Client: The target is a gamma-glutamylcyclotransferase family protein from flowering plants: MGSEAKEEVAVVFTYGTLKKGFHNHRVLEELMATGEAAFLGRCRTSIRYPLVCGPYRVPFLLDLPGSGRLVSGELYSVTSERALSLLDELEGTSRGHYQRRPIEVVELVDGEEEEEEEDEGEGRKRRKTRRAEAYYADGGYAMEMWDKCGRMGHGSYTAEVARGYVKRGDRPPNLSFLHHIRCFLSSS

The starting design is a 92-residue minibinder: SPADYLEREEARVKEIFAEDAMAALVAAFEVLDQILVAIEALSDRGGDSEEFRRLLEIQARMVALQERIDARLAEEGIGPSSYDEAVEEAAR

Backbone model:
Amino acid sequence: MGSEAKEEVAVVFTYGTLKKGFHNHRVLEELMATGEAAFLGRCRTSIRYPLVCGPYRVPFLLDLPGSGRLVSGELYSVTSERALSLLDELEGTSRGHYQRRPIEVVELVDGEEEEEEEDEGEGRKRRKTRRAEAYYADGGYAMEMWDKCGRMGHGSYTAEVARGYVKRGDRPPNLSFLHHIRCFLSSS
Amino acid sequence: SPADYLEREEARVKEIFAEDAMAALVAAFEVLDQILVAIEALSDRGGDSEEFRRLLEIQARMVALQERIDARLAEEGIGPSSYDEAVEEAAR
């Protein structure tokens, strides 16, 4: 708790379908309308992480620091335990779909893009890091997924990268998220 | 409406829970998945803010119910590592 008027429960880094313009963003819009969340700005990860597409072009941030690319996304403050629980259920944390864990990010200013890799040896200004939480792919399948995707990560889950995303209602019924992942990992 | 249907499903899970915690867990996961489908569908179309808010309220209640079911199963020595197998078994 700081000197601010609002009481944060968490700060969440979003990189996928919760981002503005993507299928699940309305959840955040509703939470913002009730005062349970607020948009803090665009950001990127302070170190490299793999961002890949799995089954149905669903995005996965893999907790394999140092691999992949600097990942762009958005920051949101979450100010109620109810709101955080809704996000956790969306991400299936109790069922091992994703895990919410710490991540360090750097806030992006106007005009700053994904190619802002700074050489700090010449006195250039360092961007301040900020601590947040991200929904990482569960550790049980993360390495296999990285290998399946050819160890090729994205810098951002753009509309182009998301092309071919299949909404939950359009997927085969009665199969678990983890089943879809296993099928994806087994495909050639 | 999707929210009306899902509130009836919520009530059904509560009835199952009174008799069989594992069956209730399976039913709860099914309802939670249906809620996520409805949320994404309504998000894609935009529209009725009241219906969307009702879906989020039902989700919050179902998460709380799942937590109660989890606690009962834990008292019986059944933990989350067993859940995926049970869900797949029930789907067959």

What does the site look like?

Consultant: Nothing here is measured in a lab; structures and outcomes alike are computed. The binder's second and third helices cover a highly charged target surface, with basic Arg26, Arg95, Lys167 and Arg168, acidic Glu30 and Glu89, and nonpolar footholds at Val27, Leu86 and Leu90.

Client: Does Gln66Arg make the binder bind the target better?

Consultant: Yes, predicted binding goes up. On the binder's third helix, glutamine hydrogen-bonds to target Ser94, whereas arginine forms a salt bridge with target Glu89. Pairing opposite charges probably explains the gain, despite a salt bridge lost elsewhere. This candidate becomes the current lead.

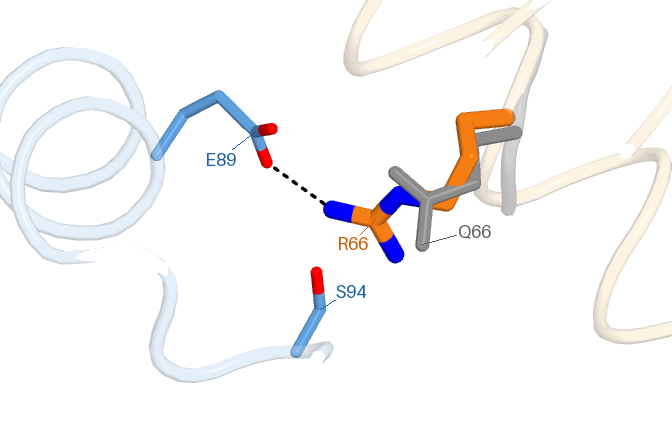
Gln66Arg beside target Glu89 and Ser94, with the old side chain gray, the new one orange and target residues blue. Each close-up shows one of several predicted models, with close polar atoms joined by dashes; the discussion ignores those that don't recur across predictions.

Client: How would you describe the impact of Phe29Tyr/Val63Ile on binding?

Consultant: Positive, by prediction, so both edits join the current lead. On the second helix, Tyr29 still rests against target Arg95 and adds a hydrogen bond through its own backbone. On the third, valine touches only target Glu89, while the larger isoleucine also reaches Ser85 and Leu86. Fuller packing may help, but neither edit can be credited separately.

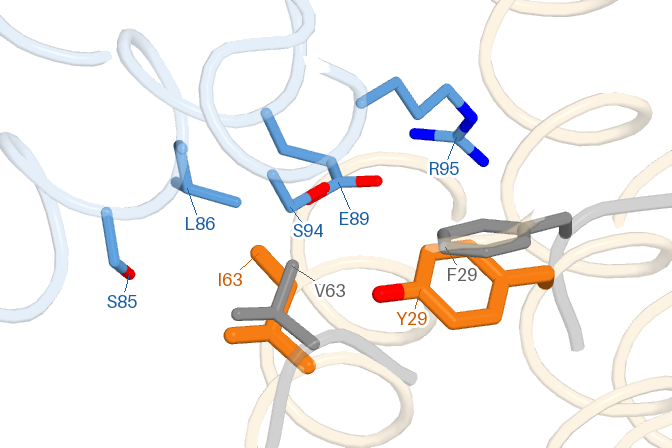
Phe29Tyr/Val63Ile with target Ser85, Leu86, Glu89, Ser94 and Arg95.

Client: Does binding get worse or better with Asp33Leu/Glu40Val?

Consultant: Far worse, the prediction says. On the second helix, Leu33 loses aspartate's salt bridge to target Arg95. Binder Glu40 hydrogen-bonds to target Tyr165, lies against Lys167 and holds Arg168 by both charge and a hydrogen bond; valine merely grazes target His23 and Val27. The binder also shifts position. Nonpolar side chains apparently cannot replace this polar network, and the current lead stays.

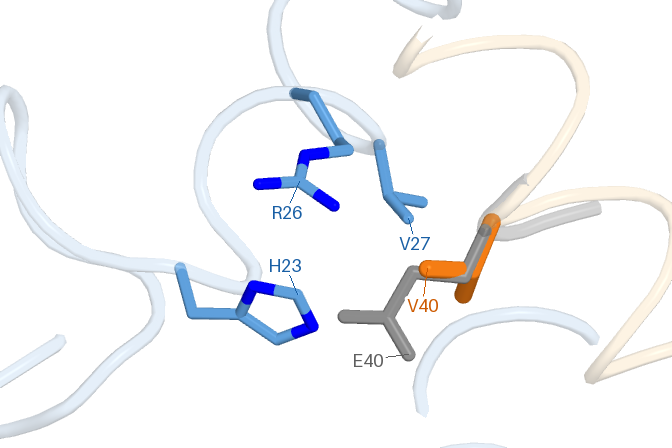
Glu40Val with target His23, Arg26 and Val27, the old binder overlaid on the new pose.

Client: Up, down, or flat: binding after Ser82Thr?

Consultant: Flat, as computed. This binder loop serine only brushes target Ser94, and threonine finds no lasting contact, so little seems to be at stake in the swap. The edit is set aside.

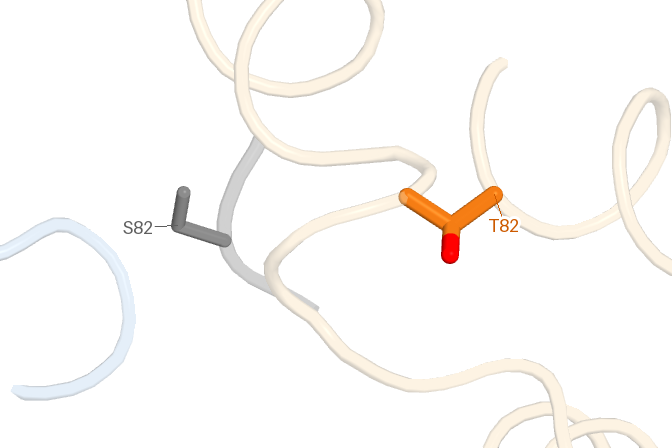
Ser82Thr, the old binder overlaid on the new pose, with no target residue near enough to draw.

Client: Would Ser49Tyr/Ala60Tyr make the binder better?

Consultant: Probably not; predicted binding looks unchanged. Both sit on the third helix. Position 49 skims target Arg26 either way, while Tyr60 keeps alanine's contact with target Arg82 and adds Ser85. There seems to be room for the rings but no reward, and neither is kept.

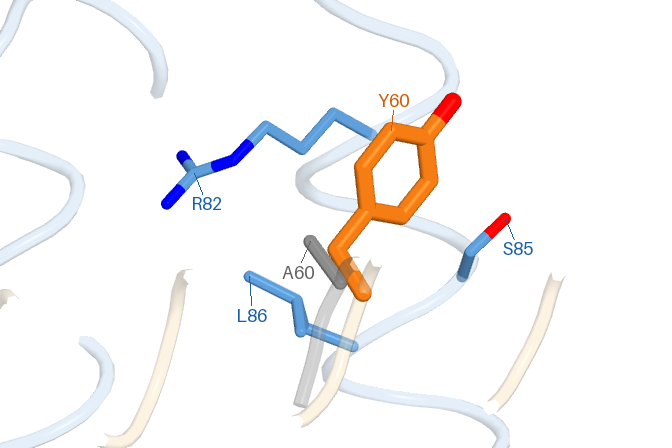
Ala60Tyr with target Arg82, Ser85 and Leu86.

Client: Does Asp44Glu/Arg66Met improve binding?

Consultant: No, it is predicted to bind worse. At the end of the second helix, Glu44 retains the salt bridge to target Lys167 but loses the hydrogen bond to His23. Uncharged Met66 gives up arginine's links to target Glu89 and Ser94, both present in the current lead. Either loss could be responsible, and the pair is dropped.

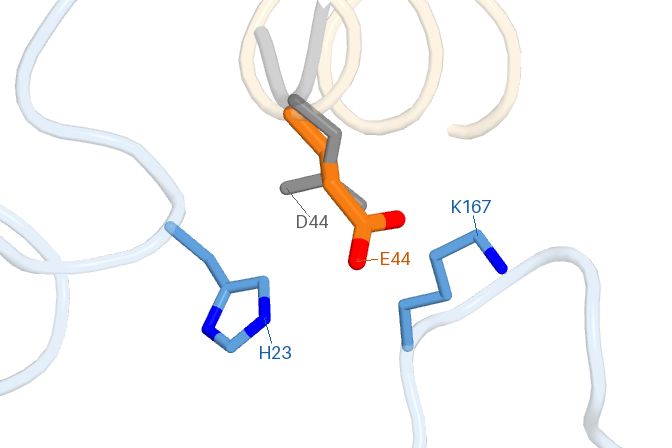
Asp44Glu with target His23 and Lys167.

Client: What is the impact of Asp33Phe/Arg66Leu?

Consultant: Negative, going by the prediction. Neither hydrophobic replacement holds on to the target, so the salt bridges to its Arg95 and Glu89 both disappear. New backbone hydrogen bonds from the binder's terminal Arg92 apparently do not compensate. The current lead stands.

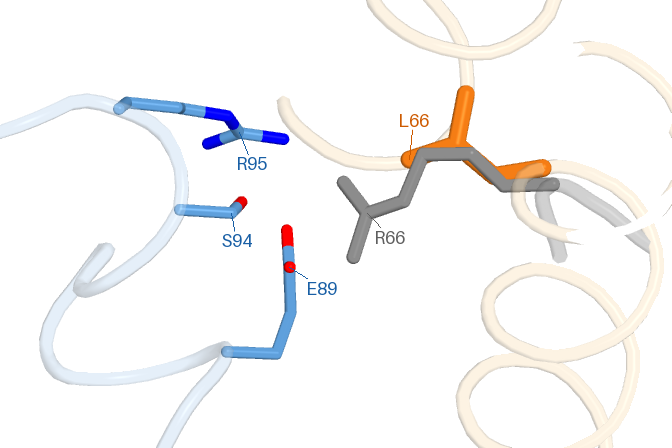
Arg66Leu with target Glu89, Ser94 and Arg95.

Client: Is binding worse or better with Leu36His/Leu42Met?

Consultant: Most likely neither, as modelled. On the second helix, His36 lies against target Leu90 and Arg168 as leucine does, and adds a hydrogen bond to Arg168. However, binder Glu40 loses its salt bridge to that arginine, so the changes may cancel. Position 42 bonds to target Arg26 through its backbone, which methionine does equally well. Neither edit is carried forward.

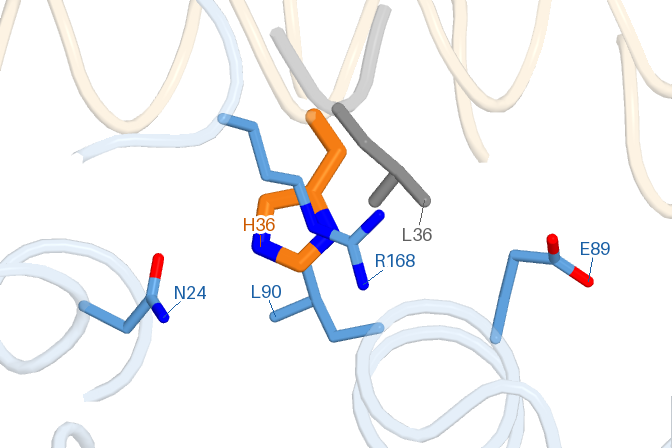
Leu36His with target Asn24, Glu89, Leu90 and Arg168.

Client: Up, down, or flat after Ala41Trp/Ser49Glu?

Consultant: Predicted binding is flat. Binder Ala41, on the second helix, scarcely meets target Lys167, and tryptophan makes no stable contact. Glu49, like serine, only grazes target Arg26. An opposite charge nearby seems to offer little unless the groups actually pair, and the current lead is unchanged.

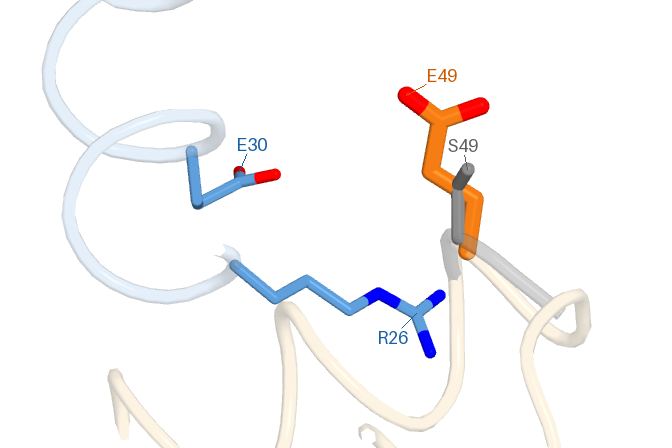
Ser49Glu with target Arg26 and Glu30.

Client: Would Asp44Glu alone make the binder better?

Consultant: Probably not; computed binding stays about the same, so aspartate remains. The longer acid again keeps the bridge to target Lys167 and loses the bond to His23, which therefore looks dispensable. This points to Arg66Met as the costly half of the earlier pair.

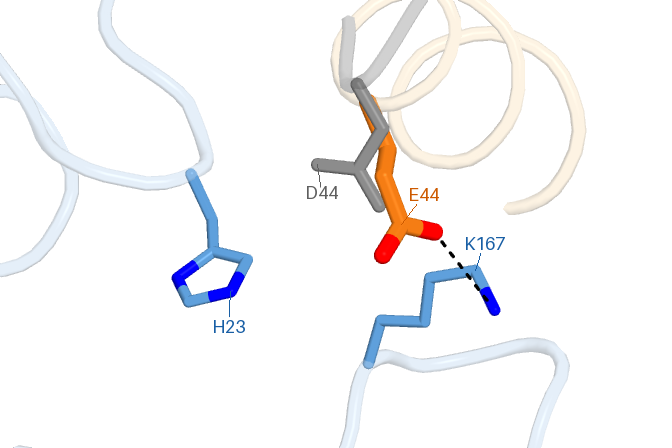
Asp44Glu with target His23 and Lys167.

Client: Does Leu36Glu make it bind better?

Consultant: No, predicted binding falls, and leucine stays. Leucine nestles against target Leu90 and Arg168. Glutamate instead forms salt bridges with target Arg95 and Arg168, but sits near the negative Glu89, while binder Tyr29 and Asp33 lose their bonds to Arg95. Lost packing, repulsion and competition for a partner plausibly outweigh the new charge pairs.

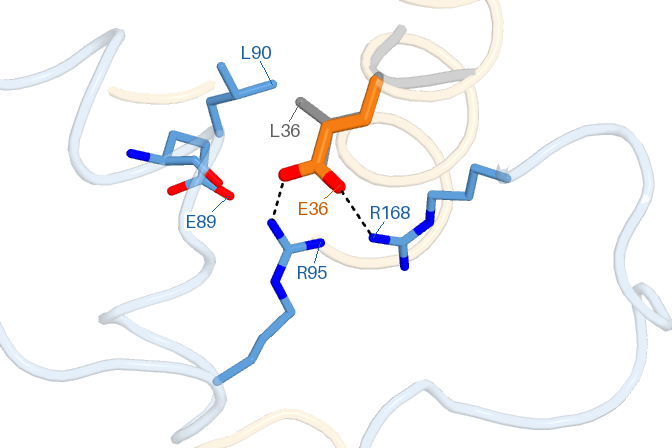
Leu36Glu with target Glu89, Leu90, Arg95 and Arg168.

Client: How would you describe the impact of Glu67Lys?

Consultant: Negligible, by prediction. Although it follows Arg66 on the binder's third helix, position 67 has no persistent target contact with either side chain. That probably explains why reversing its charge matters so little. The edit is not kept.

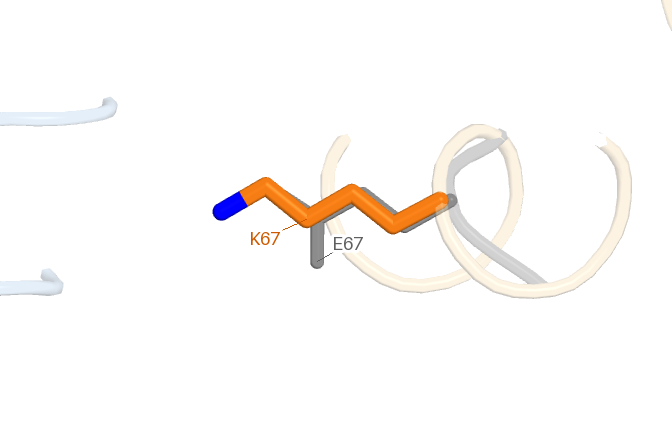
Glu67Lys, with no target residue near enough to draw.

Client: Does binding get worse or better with Ala41Gln/Arg66Gln?

Consultant: Worse, as modelled, so the current lead holds. Gln41 loses alanine's faint touch on target Lys167. Gln66 only brushes target Ser94, with no bridge to Glu89. Binder Glu40 also rearranges, losing its hold on target Tyr165 and its bridge to Arg168. Since position 41 tolerates tryptophan, the missing arginine is the likelier cause.

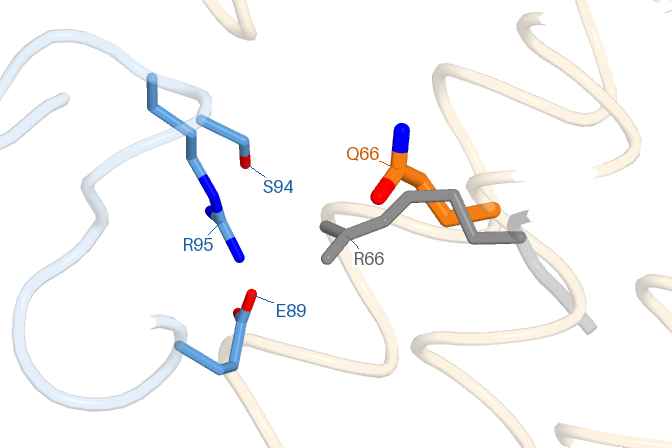
Arg66Gln with target Glu89, Ser94 and Arg95.

Client: Up, down, or flat: binding after Glu40Gln/Arg66Gln?

Consultant: Down, in the prediction. Gln40 preserves the hydrogen bonds to target Tyr165 and the Arg168 backbone and adds one to Asn24, but a neutral amide cannot form the salt bridge. Gln66 hardly reaches target Glu89 and Ser94. Two charge pairs vanish together, so their separate costs are unclear. Both edits are dropped.

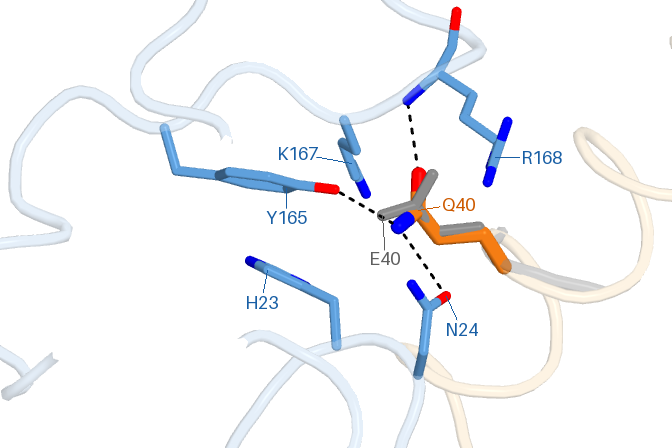
Glu40Gln with target His23, Asn24, Tyr165, Lys167 and Arg168.

Client: Would Asp33Tyr/Arg66Thr make the binder better?

Consultant: Probably not; predicted binding looks worse. Tyr33 trades the salt bridge with target Arg95 for a hydrogen bond to the backbone of target Arg168. Thr66, short and uncharged, loses arginine's contacts with target Glu89 and Ser94. That fits the other candidates that replace Arg66, though position 33 may contribute. Neither edit is kept.

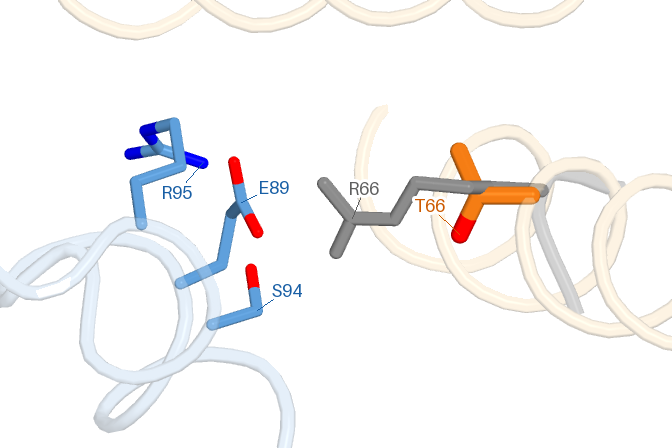
Arg66Thr with target Glu89, Ser94 and Arg95.

Client: Does Ser81Leu/Ser82Thr improve binding?

Consultant: Yes, predicted binding rises, and this becomes the current lead. In the binder's loop, position 81 goes from no stable contact to a light touch on target Ser94, while position 82 moves from brushing Ser94 to resting against Arg95. Binder Tyr29 gains a hydrogen bond to the target's Ser94 backbone, and binder Asp84 one to target Ser176, although binder Asp33 loses its salt bridge. Since Ser82Thr alone is neutral, Leu81 appears to matter, by itself or with threonine, perhaps by repositioning the loop.

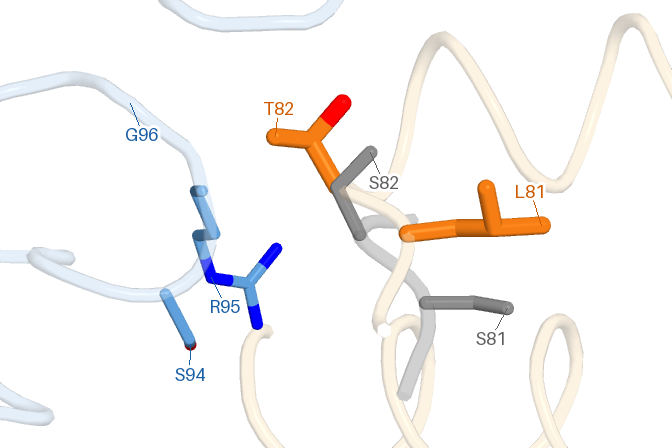
Ser81Leu/Ser82Thr with target Ser94, Arg95 and Gly96.

Client: Which candidate is best overall?

Consultant: The one carrying Phe29Tyr/Val63Ile/Gln66Arg/Ser81Leu/Ser82Thr. It is predicted to bind far better than the start, with a confidently modelled interface. Its sequence is: SPADYLEREEARVKEIFAEDAMAALVAAYEVLDQILVAIEALSDRGGDSEEFRRLLEIQARMIALRERIDARLAEEGIGPLTYDEAVEEAAR

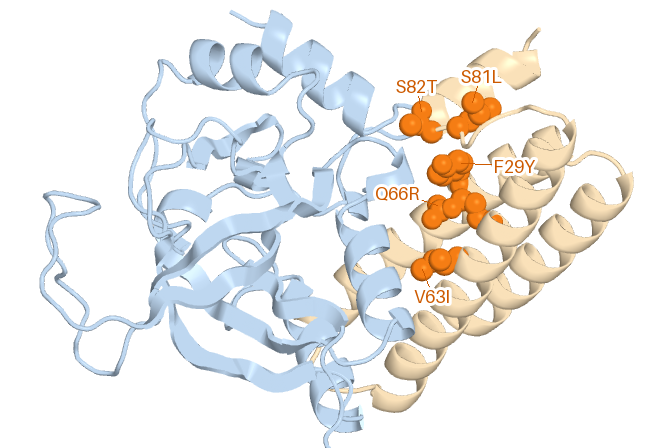
The final complex, target pale blue and binder pale orange, with side chains that differ from the start as orange spheres.

Client: So what does this target want from a binder?

Consultant: The predictions favor well-placed charges around snug packing. The clearest preference is arginine at binder position 66, facing target Glu89. Glutamate at 40 also looks valuable, engaging target Tyr165, Lys167 and Arg168, although it is never edited alone. Either acid serves at 44, opposite target Lys167.

For packing, they favor leucine at binder position 36, with histidine tolerated, while binder Phe52 covers target Arg26, Val27 and Glu30. Tyr29 with Ile63, and Leu81 with Thr82, are favored as pairs that add contact around target Leu86, Ser94 and Arg95.

They argue against an acid at binder position 36, an uncharged residue at 66, and making 33 and 40 nonpolar together. Extra bulk or altered charge at 41, 49, 60 or 67 brings no predicted gain.